An arginine on a helix surface of NiaR, a bacterial transcription repressor, stands out in this site: one long, positively charged side chain, met in the starting complex by three acids of a small designed binder. The structures and outcomes below all come from a structure prediction model, and no experiment has tested them.

Target, NiaR: MALNSVERRGSIRERLAASTAPLKGAELASLYSVSRQIIVQDIAVLRAEGAHIVATPQGYLLLTGGARANPTRTVMTRHKDPSEMEDELRIMVERGAKVINVVVEHPLYGEITGNLMLFTQEDVSRFMESMAENECEPLSKLTGGVHQHTLEIPDERTWASVIEGLREGGYLIEED

Starting binder: QTFDEALKEFFKELRKNGIFDQKEIQKAFEEFLEKFEEENGFEDEEFNFSEFTEEDIEDLAFEYGFFVP

Here is the predicted structure of the unmutated complex.
């Protein structure tokens, strides 16, 4: 029994709200037996209706509540290769940070920001798998492996631990 | 050509040509949709491509590998 578009969008919203992991558009298309283009439209409609849906390289997430409970901080990091990038991300998550995004300073096009929403070690694993499947060279190759990250940090102890971990790993870029 | 395949090629070309400005991406995407419809049509009668926002387009860009940090 196929859902009509209103029913389908309601089901998508409920599924995103219940999920702890991002859902890819292709997965949603398969699940509801509709084309990928219909899922594109469904997400756009849900956003117009007020759903706070963010995209990540691993798929769609629905953010509930609207406001973050914890403050955010930014860090700058440098890595030499994908294995070091994975290590720095795992350090931040292990030490209690939620990695909200990445910003790459492109020499010609300025700041390019991507949502990551890495909350758990499994999130980092899924992200690294997604990156390995891509054919494109990383944007940070032009910046020498430099990333800026926005982190959600619950308290000063967690912040200090994150900074210590990044410093010990040699990934932290510090300015004075 | 399926819509999924066309989207993948579209974003690959954008990245290859260094097109990262949001206004340029949106304009190119609108042109892509018009061209795709003219050449292939859309599979579902309910699909309507008018007025996708920059955020909607960024979603697709991430899914199809446009942004590789």
């Amino acid at each position: 029994m196929a859902l009509n578009s209103v029913e389908r969008r309601g089901s998508i919203r409920e599924r995103l709200a219940a999920s702890t992991a991002p859902l890819k558009g292709a997965e949603l298309a398969s699940l509801y037996s509709v084309s990928r283009q219909i899922i594109v439209q469904d997400i756009a409609v849900l956003r117009a209706e007020g759903a706070h849906i963010v995209a990540t390289p691993q798929g769609y997430l629905l953010l509930t509540g609207g406001a973050r409970a914890n403050p955010t901080r930014t860090v700058m990091t440098r890595h030499k290769d994908p294995s070091e990038m994975e290590d720095e991300l795992r350090i931040m998550v292990e030490r209690g940070a939620k990695v909200i995004n990445v910003v790459v300073e492109h020499p010609l096009y300025g700041e390019i920001t991507g949502n990551l929403m890495l909350f758990t070690q499994e999130d980092v694993s899924r992200f690294m798998e997604s990156m390995a499947e891509n054919e494109c060279e990383p944007l940070s190759k032009l910046t020498g492996g430099v990333h800026q990250h926005t982190l959600e940090i619950p308290d000063e102890r967690t912040w200090a631990s994150v900074i210590e971990g990044l410093r010990e790993g040699g990934y932290l870029i510090e300015e004075d | 050509q399926t819509f999924d395949e066309a989207l993948k090629e579209f974003f690959k070309e954008l990245r290859k040509n260094g097109i990262f400005d949001q206004k340029e991406i949106q304009k190119a995407f609108e042109e892509f949709l018009e061209k795709f419809e003219e050449e292939n049509g859309f599979e579902d009668e309910e699909f309507n491509f008018s007025e996708f926002t920059e955020e909607d387009i960024e979603d697709l860009a991430f899914e199809y590998g446009f942004f590789v940090p």

That arginine is the target's Arg47, and the binder's Glu55, Asp56 and Asp59, all on helix 3, surround it. Nearby, the binder's Glu63 pairs with the target's Arg36. At the far end of the site, the binder's tail (Phe67, Val68, Pro69) lies among target residues such as Val102, Ile112, Phe127 and Met131. The starting binder is the first "current lead"; each design below changes the lead of its moment.

What happens if a loop acid becomes a flexible, greasy side chain? The mutation is E43M. The binder's Glu43 only grazes the target's Ser35 and Gln37. The design underperforms the current lead in silico, so the lead stays. Met43 has no reliably modelled position; the loss of negative charge may matter, though such slight contacts explain little.

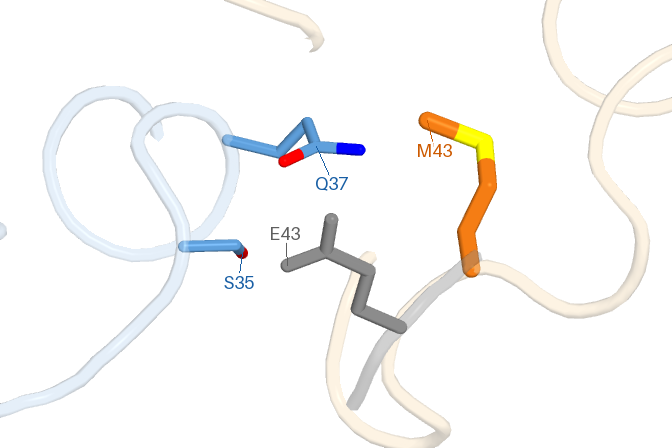
E43M in close-up, with the old side chain gray, the new one orange and the target's Ser35 and Gln37 blue. Here and below, any dashes link polar atoms that lie close in one sampled model; a bond that most other predictions lack is treated as absent in the text.

Does Glu63 need its charge? E63N, on helix 3, swaps the acid that forms a salt bridge with the target's Arg36 for a neutral amide. The mutation is predicted to impair binding, and the lead is unchanged. Asn63 is not placed with confidence, but it carries no charge, so it cannot keep the salt bridge, which probably contributes to the drop.

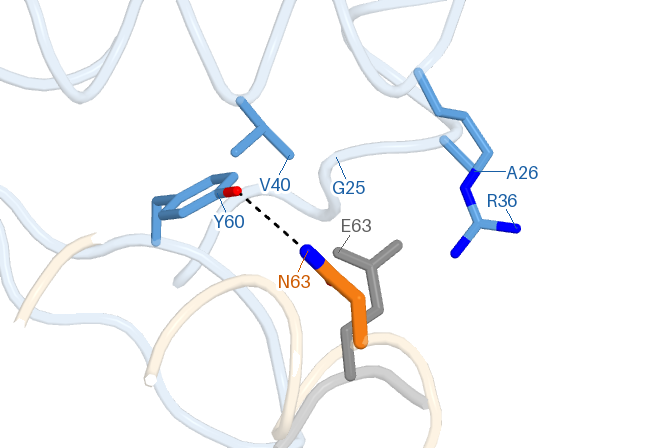
E63N in close-up, with the target's Gly25, Ala26, Arg36, Val40 and Tyr60.

Can the tail hold something bulkier? V68F enlarges a side chain that lies against the target's Met131, Asn134, Cys136 and Pro138, while its backbone bonds to that of Leu139. By the score the design is level with the current lead, which stays. The model gives no trustworthy placement for Phe68, so the contacts cannot say why the extra bulk makes so little difference.

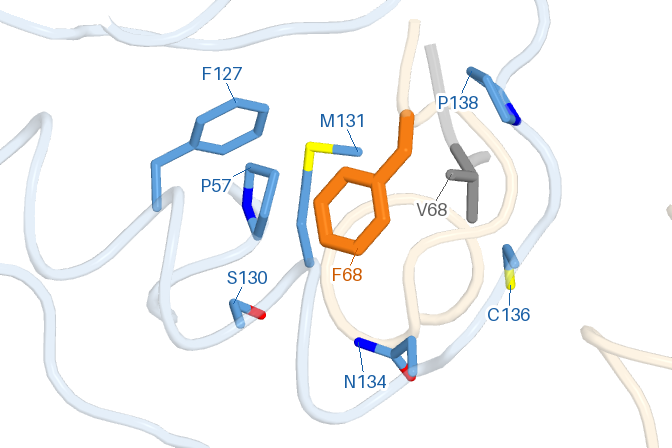
V68F in close-up, with the target's Pro57, Phe127, Ser130, Met131, Asn134, Cys136 and Pro138.

What does an aromatic ring do at position 43? E43F again replaces the loop glutamate that lightly touches the target's Ser35 and Gln37. The design is inferior by the score and is not carried forward. Phe43, too, lacks a dependable pose. Like methionine it is uncharged, which fits a modest role for the acid but does not prove one.

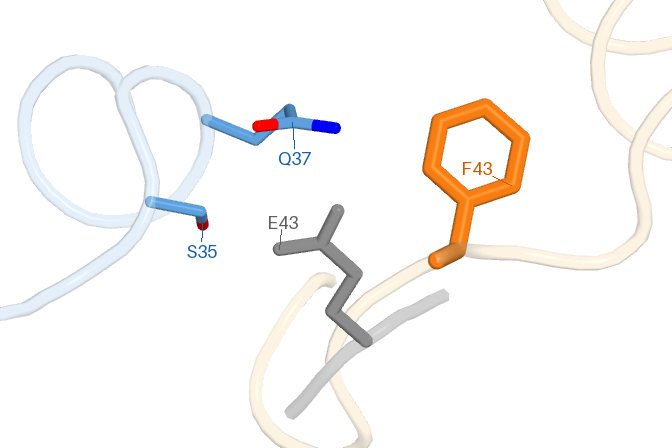
E43F in close-up, with the target's Ser35 and Gln37.

Is every acid around Arg47 needed? D56T removes one of the three: Asp56, which contacts the target's Ala44 and forms a salt bridge with Arg47. The expected affinity is essentially unchanged, and the lead stays. Thr56 makes only light contact with the target's Val40 and Ala44. Perhaps the binder's other two acids near Arg47 make up for the lost charge.

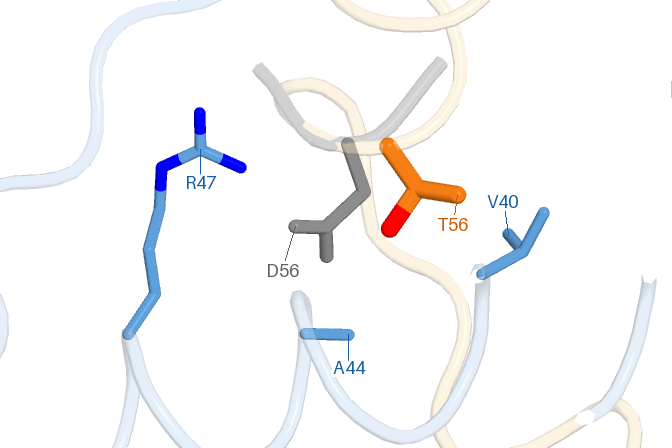
D56T in close-up, with the target's Val40, Ala44 and Arg47.

Should a side chain beside exposed backbone be greasy or polar? F62Q, on helix 3, replaces a phenylalanine that packs against the target's Ala55, Thr56, Pro57 and Gly114. The mutation outperforms the current lead in silico and becomes the new lead. The Gln62 side chain hydrogen-bonds to the backbone of the target's Thr113 and Asn115 and still touches Ala55 and Gly114. A likely reason is that an amide can make these polar bonds and a phenyl ring cannot.

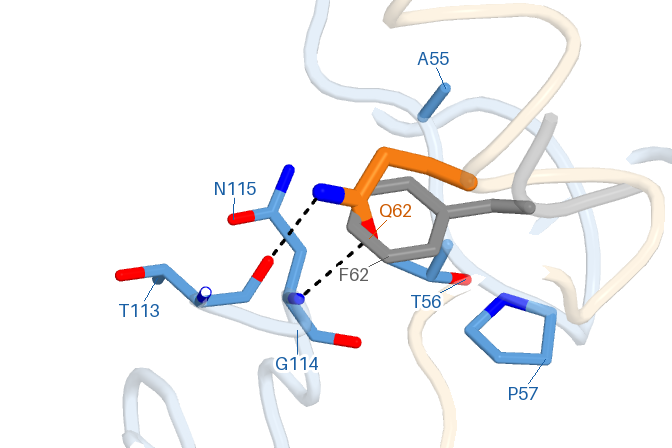
F62Q in close-up, with the target's Ala55, Thr56, Pro57, Thr113, Gly114 and Asn115.

What does one more carbon do at position 56? D56E lengthens the acid and keeps its charge. In the current lead, Asp56 merely brushes the target's Ala44. The longer side chain is expected to enhance affinity, and this design takes over as lead. Glu56 now rests on the target's Val40 and Gln41, so extra reach is the plausible gain, even though a few contacts elsewhere disappear.

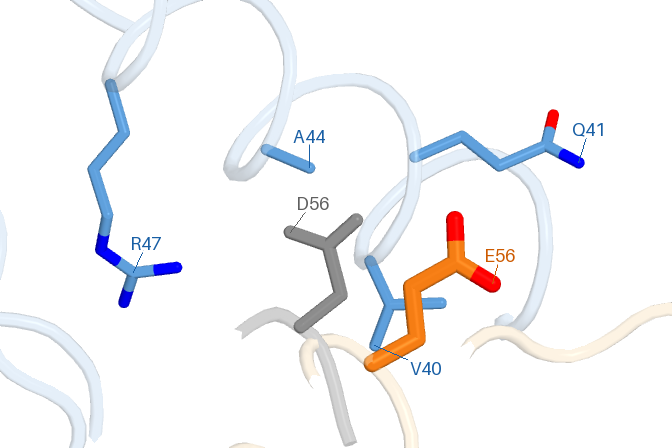
D56E in close-up, with the target's Val40, Gln41, Ala44 and Arg47.

Does a hydroxyl on the ring at position 20 matter? F20Y alters a loop residue that sits among the target's His106, Tyr109, Ile112 and Leu139. The design performs about as well as the current lead, which is kept. Tyr20 touches the same four residues, and its hydroxyl finds no listed partner, which fits the flat result.

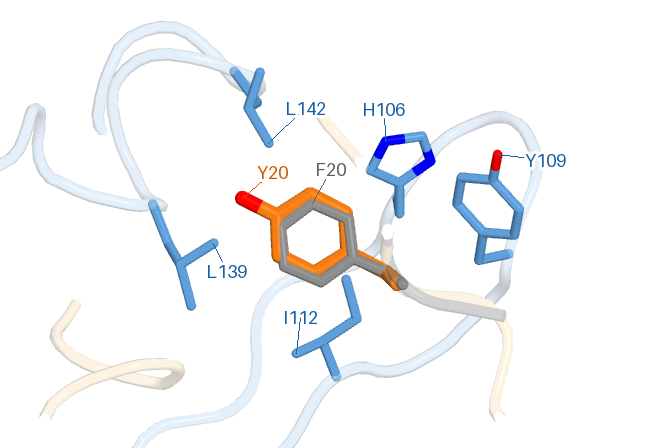
F20Y in close-up, with the target's His106, Tyr109, Ile112, Leu139 and Leu142.

Could a greasy side chain replace the acid near the start of helix 1? D4M changes a residue that packs on the target's Ala26. It is predicted to impair binding severely, and the lead stays. Met4 keeps Ala26 and even adds Arg36, so its contacts do not explain the size of the fall. Losing a negative charge close to Arg36 may be part of it.

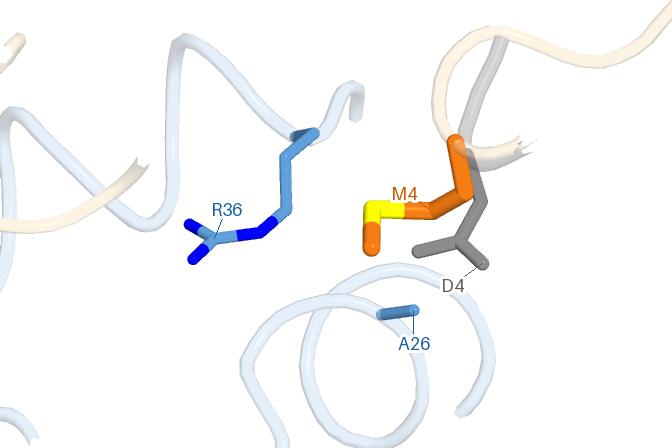
D4M in close-up, with the target's Ala26 and Arg36.

If a longer acid is tried at position 59, what follows? D59E keeps the charge on a helix 3 residue that forms a salt bridge with the target's Arg47 and packs on Ala55 and Tyr60. The design is far inferior by the score and is dropped. Glu59 retains the Arg47 bridge and hydrogen-bonds to Tyr60, but it loses Ala55, and the binder's neighboring Glu55 loses its own bridge to Arg47. The added length probably upsets a close fit.

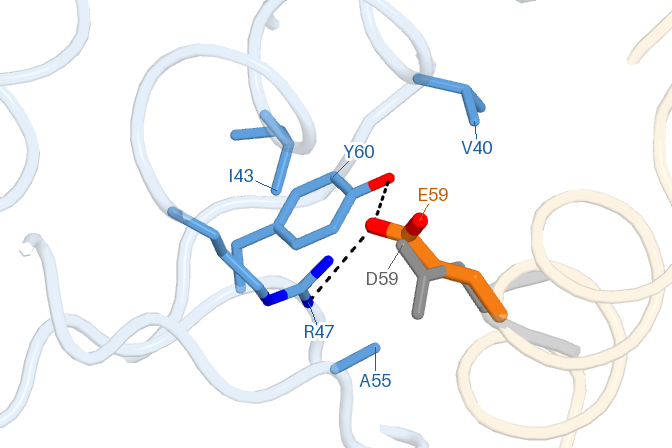
D59E in close-up, with the target's Val40, Ile43, Arg47, Ala55 and Tyr60.

And a shorter acid at position 63? E63D keeps the charge but trims the side chain that bridges to the target's Arg36, hydrogen-bonds to the backbone of Gly25 and packs on Gly59. The design underperforms by a wide margin in silico, leaving the lead in place. Asp63 still pairs with Arg36 and gains a hydrogen bond to Tyr60, but the Gly25 and Gly59 contacts vanish. The shorter side chain probably lacks the reach.

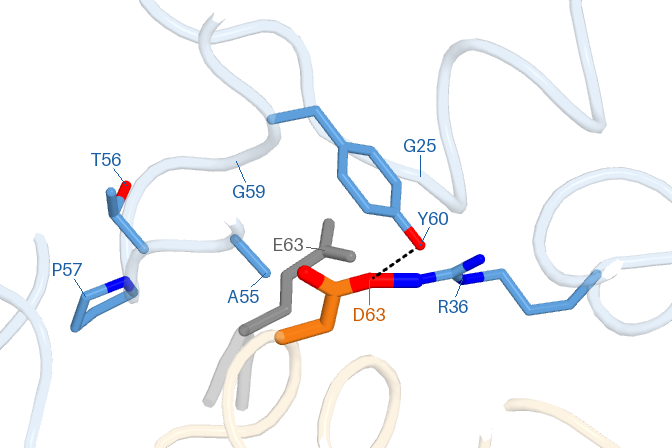
E63D in close-up, with the target's Gly25, Arg36, Ala55, Thr56, Pro57, Gly59 and Tyr60.

What if four charged residues turn hydrophobic together? The mutations are K12V and K16V on helix 1, and D21L and E46W in loops. Lys12 grazes the target's Glu135, Lys16 touches nothing steadily, Asp21 packs on Tyr109, and Glu46 skims Ser35 and Gln37. Together they are expected to reduce affinity, and none is kept. Trp46 packs more fully on Ser35 and Gln37, Leu21 stays on Tyr109, and both valines only brush Cys136. The lost charges may outweigh the new packing, but the culprit cannot be singled out.

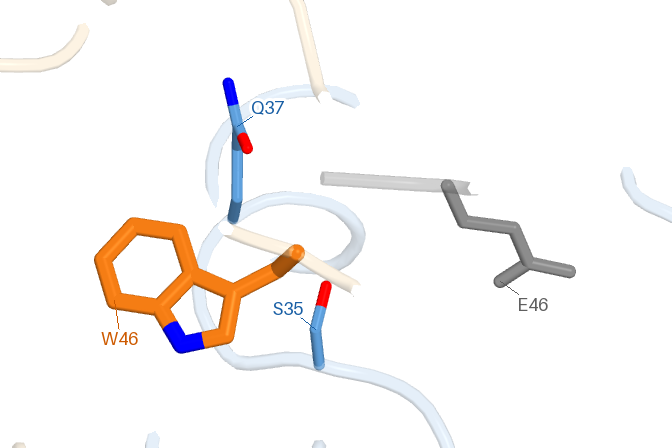
E46W in close-up, the old binder laid onto the new pose, with the target's Ser35 and Gln37.

Is there room for a larger ring at position 20? F20W replaces the loop phenylalanine among the target's His106, Tyr109, Ile112 and Leu139. The score barely moves, so the lead remains. Trp20 gives up His106 and gains Leu142, holding the other three. Another aromatic side chain seems to suit this largely hydrophobic patch equally well.

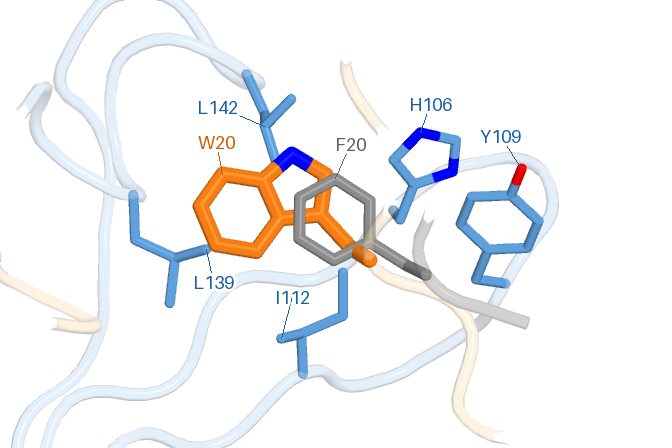
F20W in close-up, with the target's His106, Tyr109, Ile112, Leu139 and Leu142.

Can the tail take a small, polar side chain? V68S shrinks a residue that now packs on the target's Pro57, Phe127 and Met131. The design is superior by the score and becomes the current lead. Ser68 itself makes only faint contact with Pro57, Phe127 and Leu139, while the binder's Pro69 gains a backbone bond to Leu139 and packing on His147. Those neighboring gains may help; serine's own contacts do not explain the improvement.

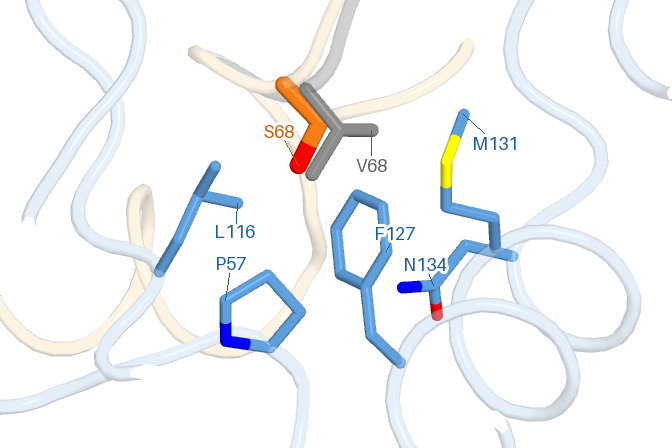
V68S in close-up, with the target's Pro57, Leu116, Phe127, Met131 and Asn134.

What does the arginine on helix 1 contribute? R15V removes a side chain that packs on the target's Cys136 and Leu139 and hydrogen-bonds to the backbone of Glu137. The mutation is predicted to weaken binding, and the lead holds. Val15 has no steady contact with the target. Being short and nonpolar, it cannot replace that hydrogen bond, a likely cause of the loss.

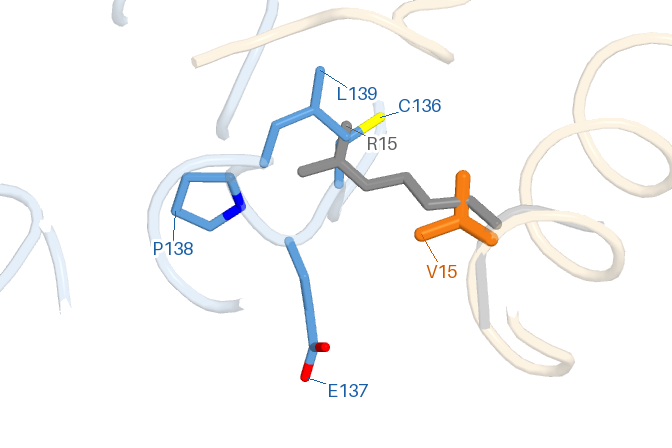
R15V in close-up, with the target's Cys136, Glu137, Pro138 and Leu139.

How do four scattered mutations fare together? They are G18E and F47V in loops, K35E on helix 2 and Y64F on helix 3. Gly18 grazes the target's His106 and Tyr109, Lys35 touches nothing steadily, Phe47 packs on Ser35 and Gln37, and Tyr64 bonds through its backbone to Asn134. The set is predicted to improve binding, and all four are carried forward. Glu18 now packs on Leu142, Val47 on Gln37 and Ile38, and Phe64 on Arg36; Glu35 remains without contact. The binder's Arg15 also gains a hydrogen bond to the backbone of Pro138. The credit belongs to the group, since no mutation was tried alone.

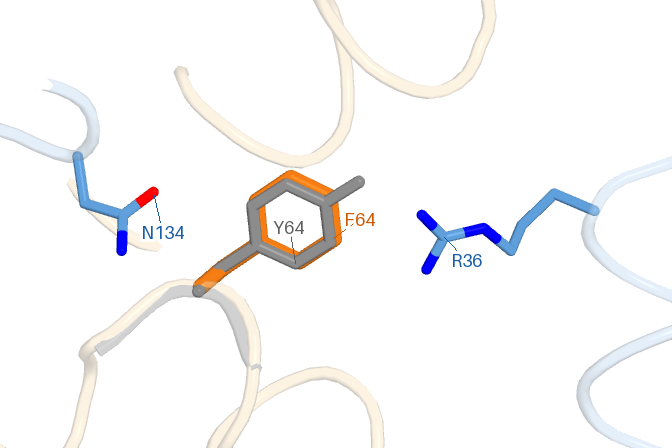
Y64F in close-up, with the target's Arg36 and Asn134.

What if two aromatics and two acids change at once? The mutations are F3H on helix 1, F20H and D21R in a loop, and E56T on helix 3. Phe3 packs on the target's Arg36; Phe20 on His106, Tyr109, Ile112, Leu139 and Leu142; Asp21 on Tyr109; and Glu56 on Val40 and Gln41. The design falls far below the current lead in silico and is set aside. None of the four new side chains is confidently placed. Histidine's smaller, more polar ring may suit the greasy patch poorly, but the shares of blame cannot be separated.

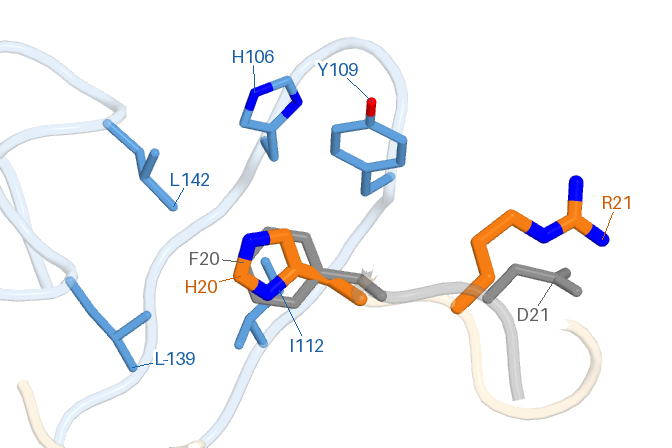
F20H and D21R in close-up, with the target's His106, Tyr109, Ile112, Leu139 and Leu142.

The best design overall is therefore the lead that carries G18E, K35E, F47V, D56E, F62Q, Y64F and V68S. It is far superior to the starting binder by the score, and its interface is modelled with confidence.

Final binder: QTFDEALKEFFKELRKNEIFDQKEIQKAFEEFLEEFEEENGFEDEEVNFSEFTEEEIEDLAQEFGFFSP

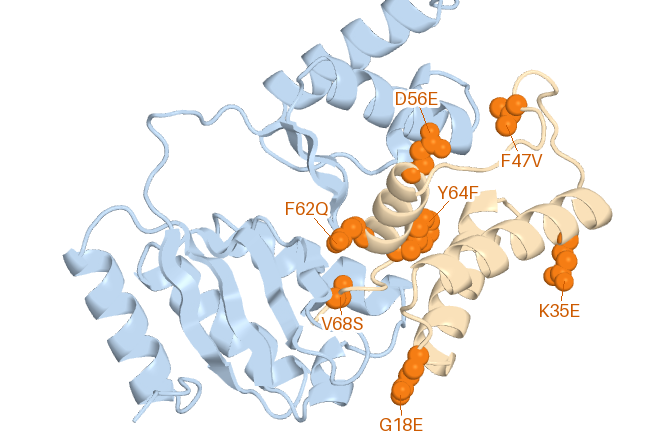
The whole final complex, with the target pale blue, the binder pale orange and the side chains that differ from the start shown as orange spheres.

What, then, does this target want from a binder? The predictions favor acids facing its two arginines, with the length matched to each position. Position 63 favors glutamate, which reaches both Arg36 and the backbone of Gly25; asparagine and aspartate both score worse. Position 59 favors aspartate beside Arg47, and position 4 favors aspartate over methionine near Arg36. Position 56 is more forgiving: threonine matches aspartate, while glutamate does better.

Around Tyr109, Ile112 and Leu139, position 20 favors a large aromatic, whether phenylalanine, tyrosine or tryptophan; histidine appears only in a poor group, so its own effect is unknown. Position 15 favors arginine, long and polar enough to bond to the target's backbone near Glu137. Position 62 favors glutamine, which meets the backbone of Thr113 and Asn115. At position 68 small, polar serine is preferred, for reasons the contacts leave open.

What should be avoided? The predictions speak against resizing the acids at 59 and 63, cutting back Arg15, and trading the loop glutamate at 43 for a hydrophobic residue. Wholesale swaps of charged for greasy side chains also look unpromising, though that rests on a single combined design.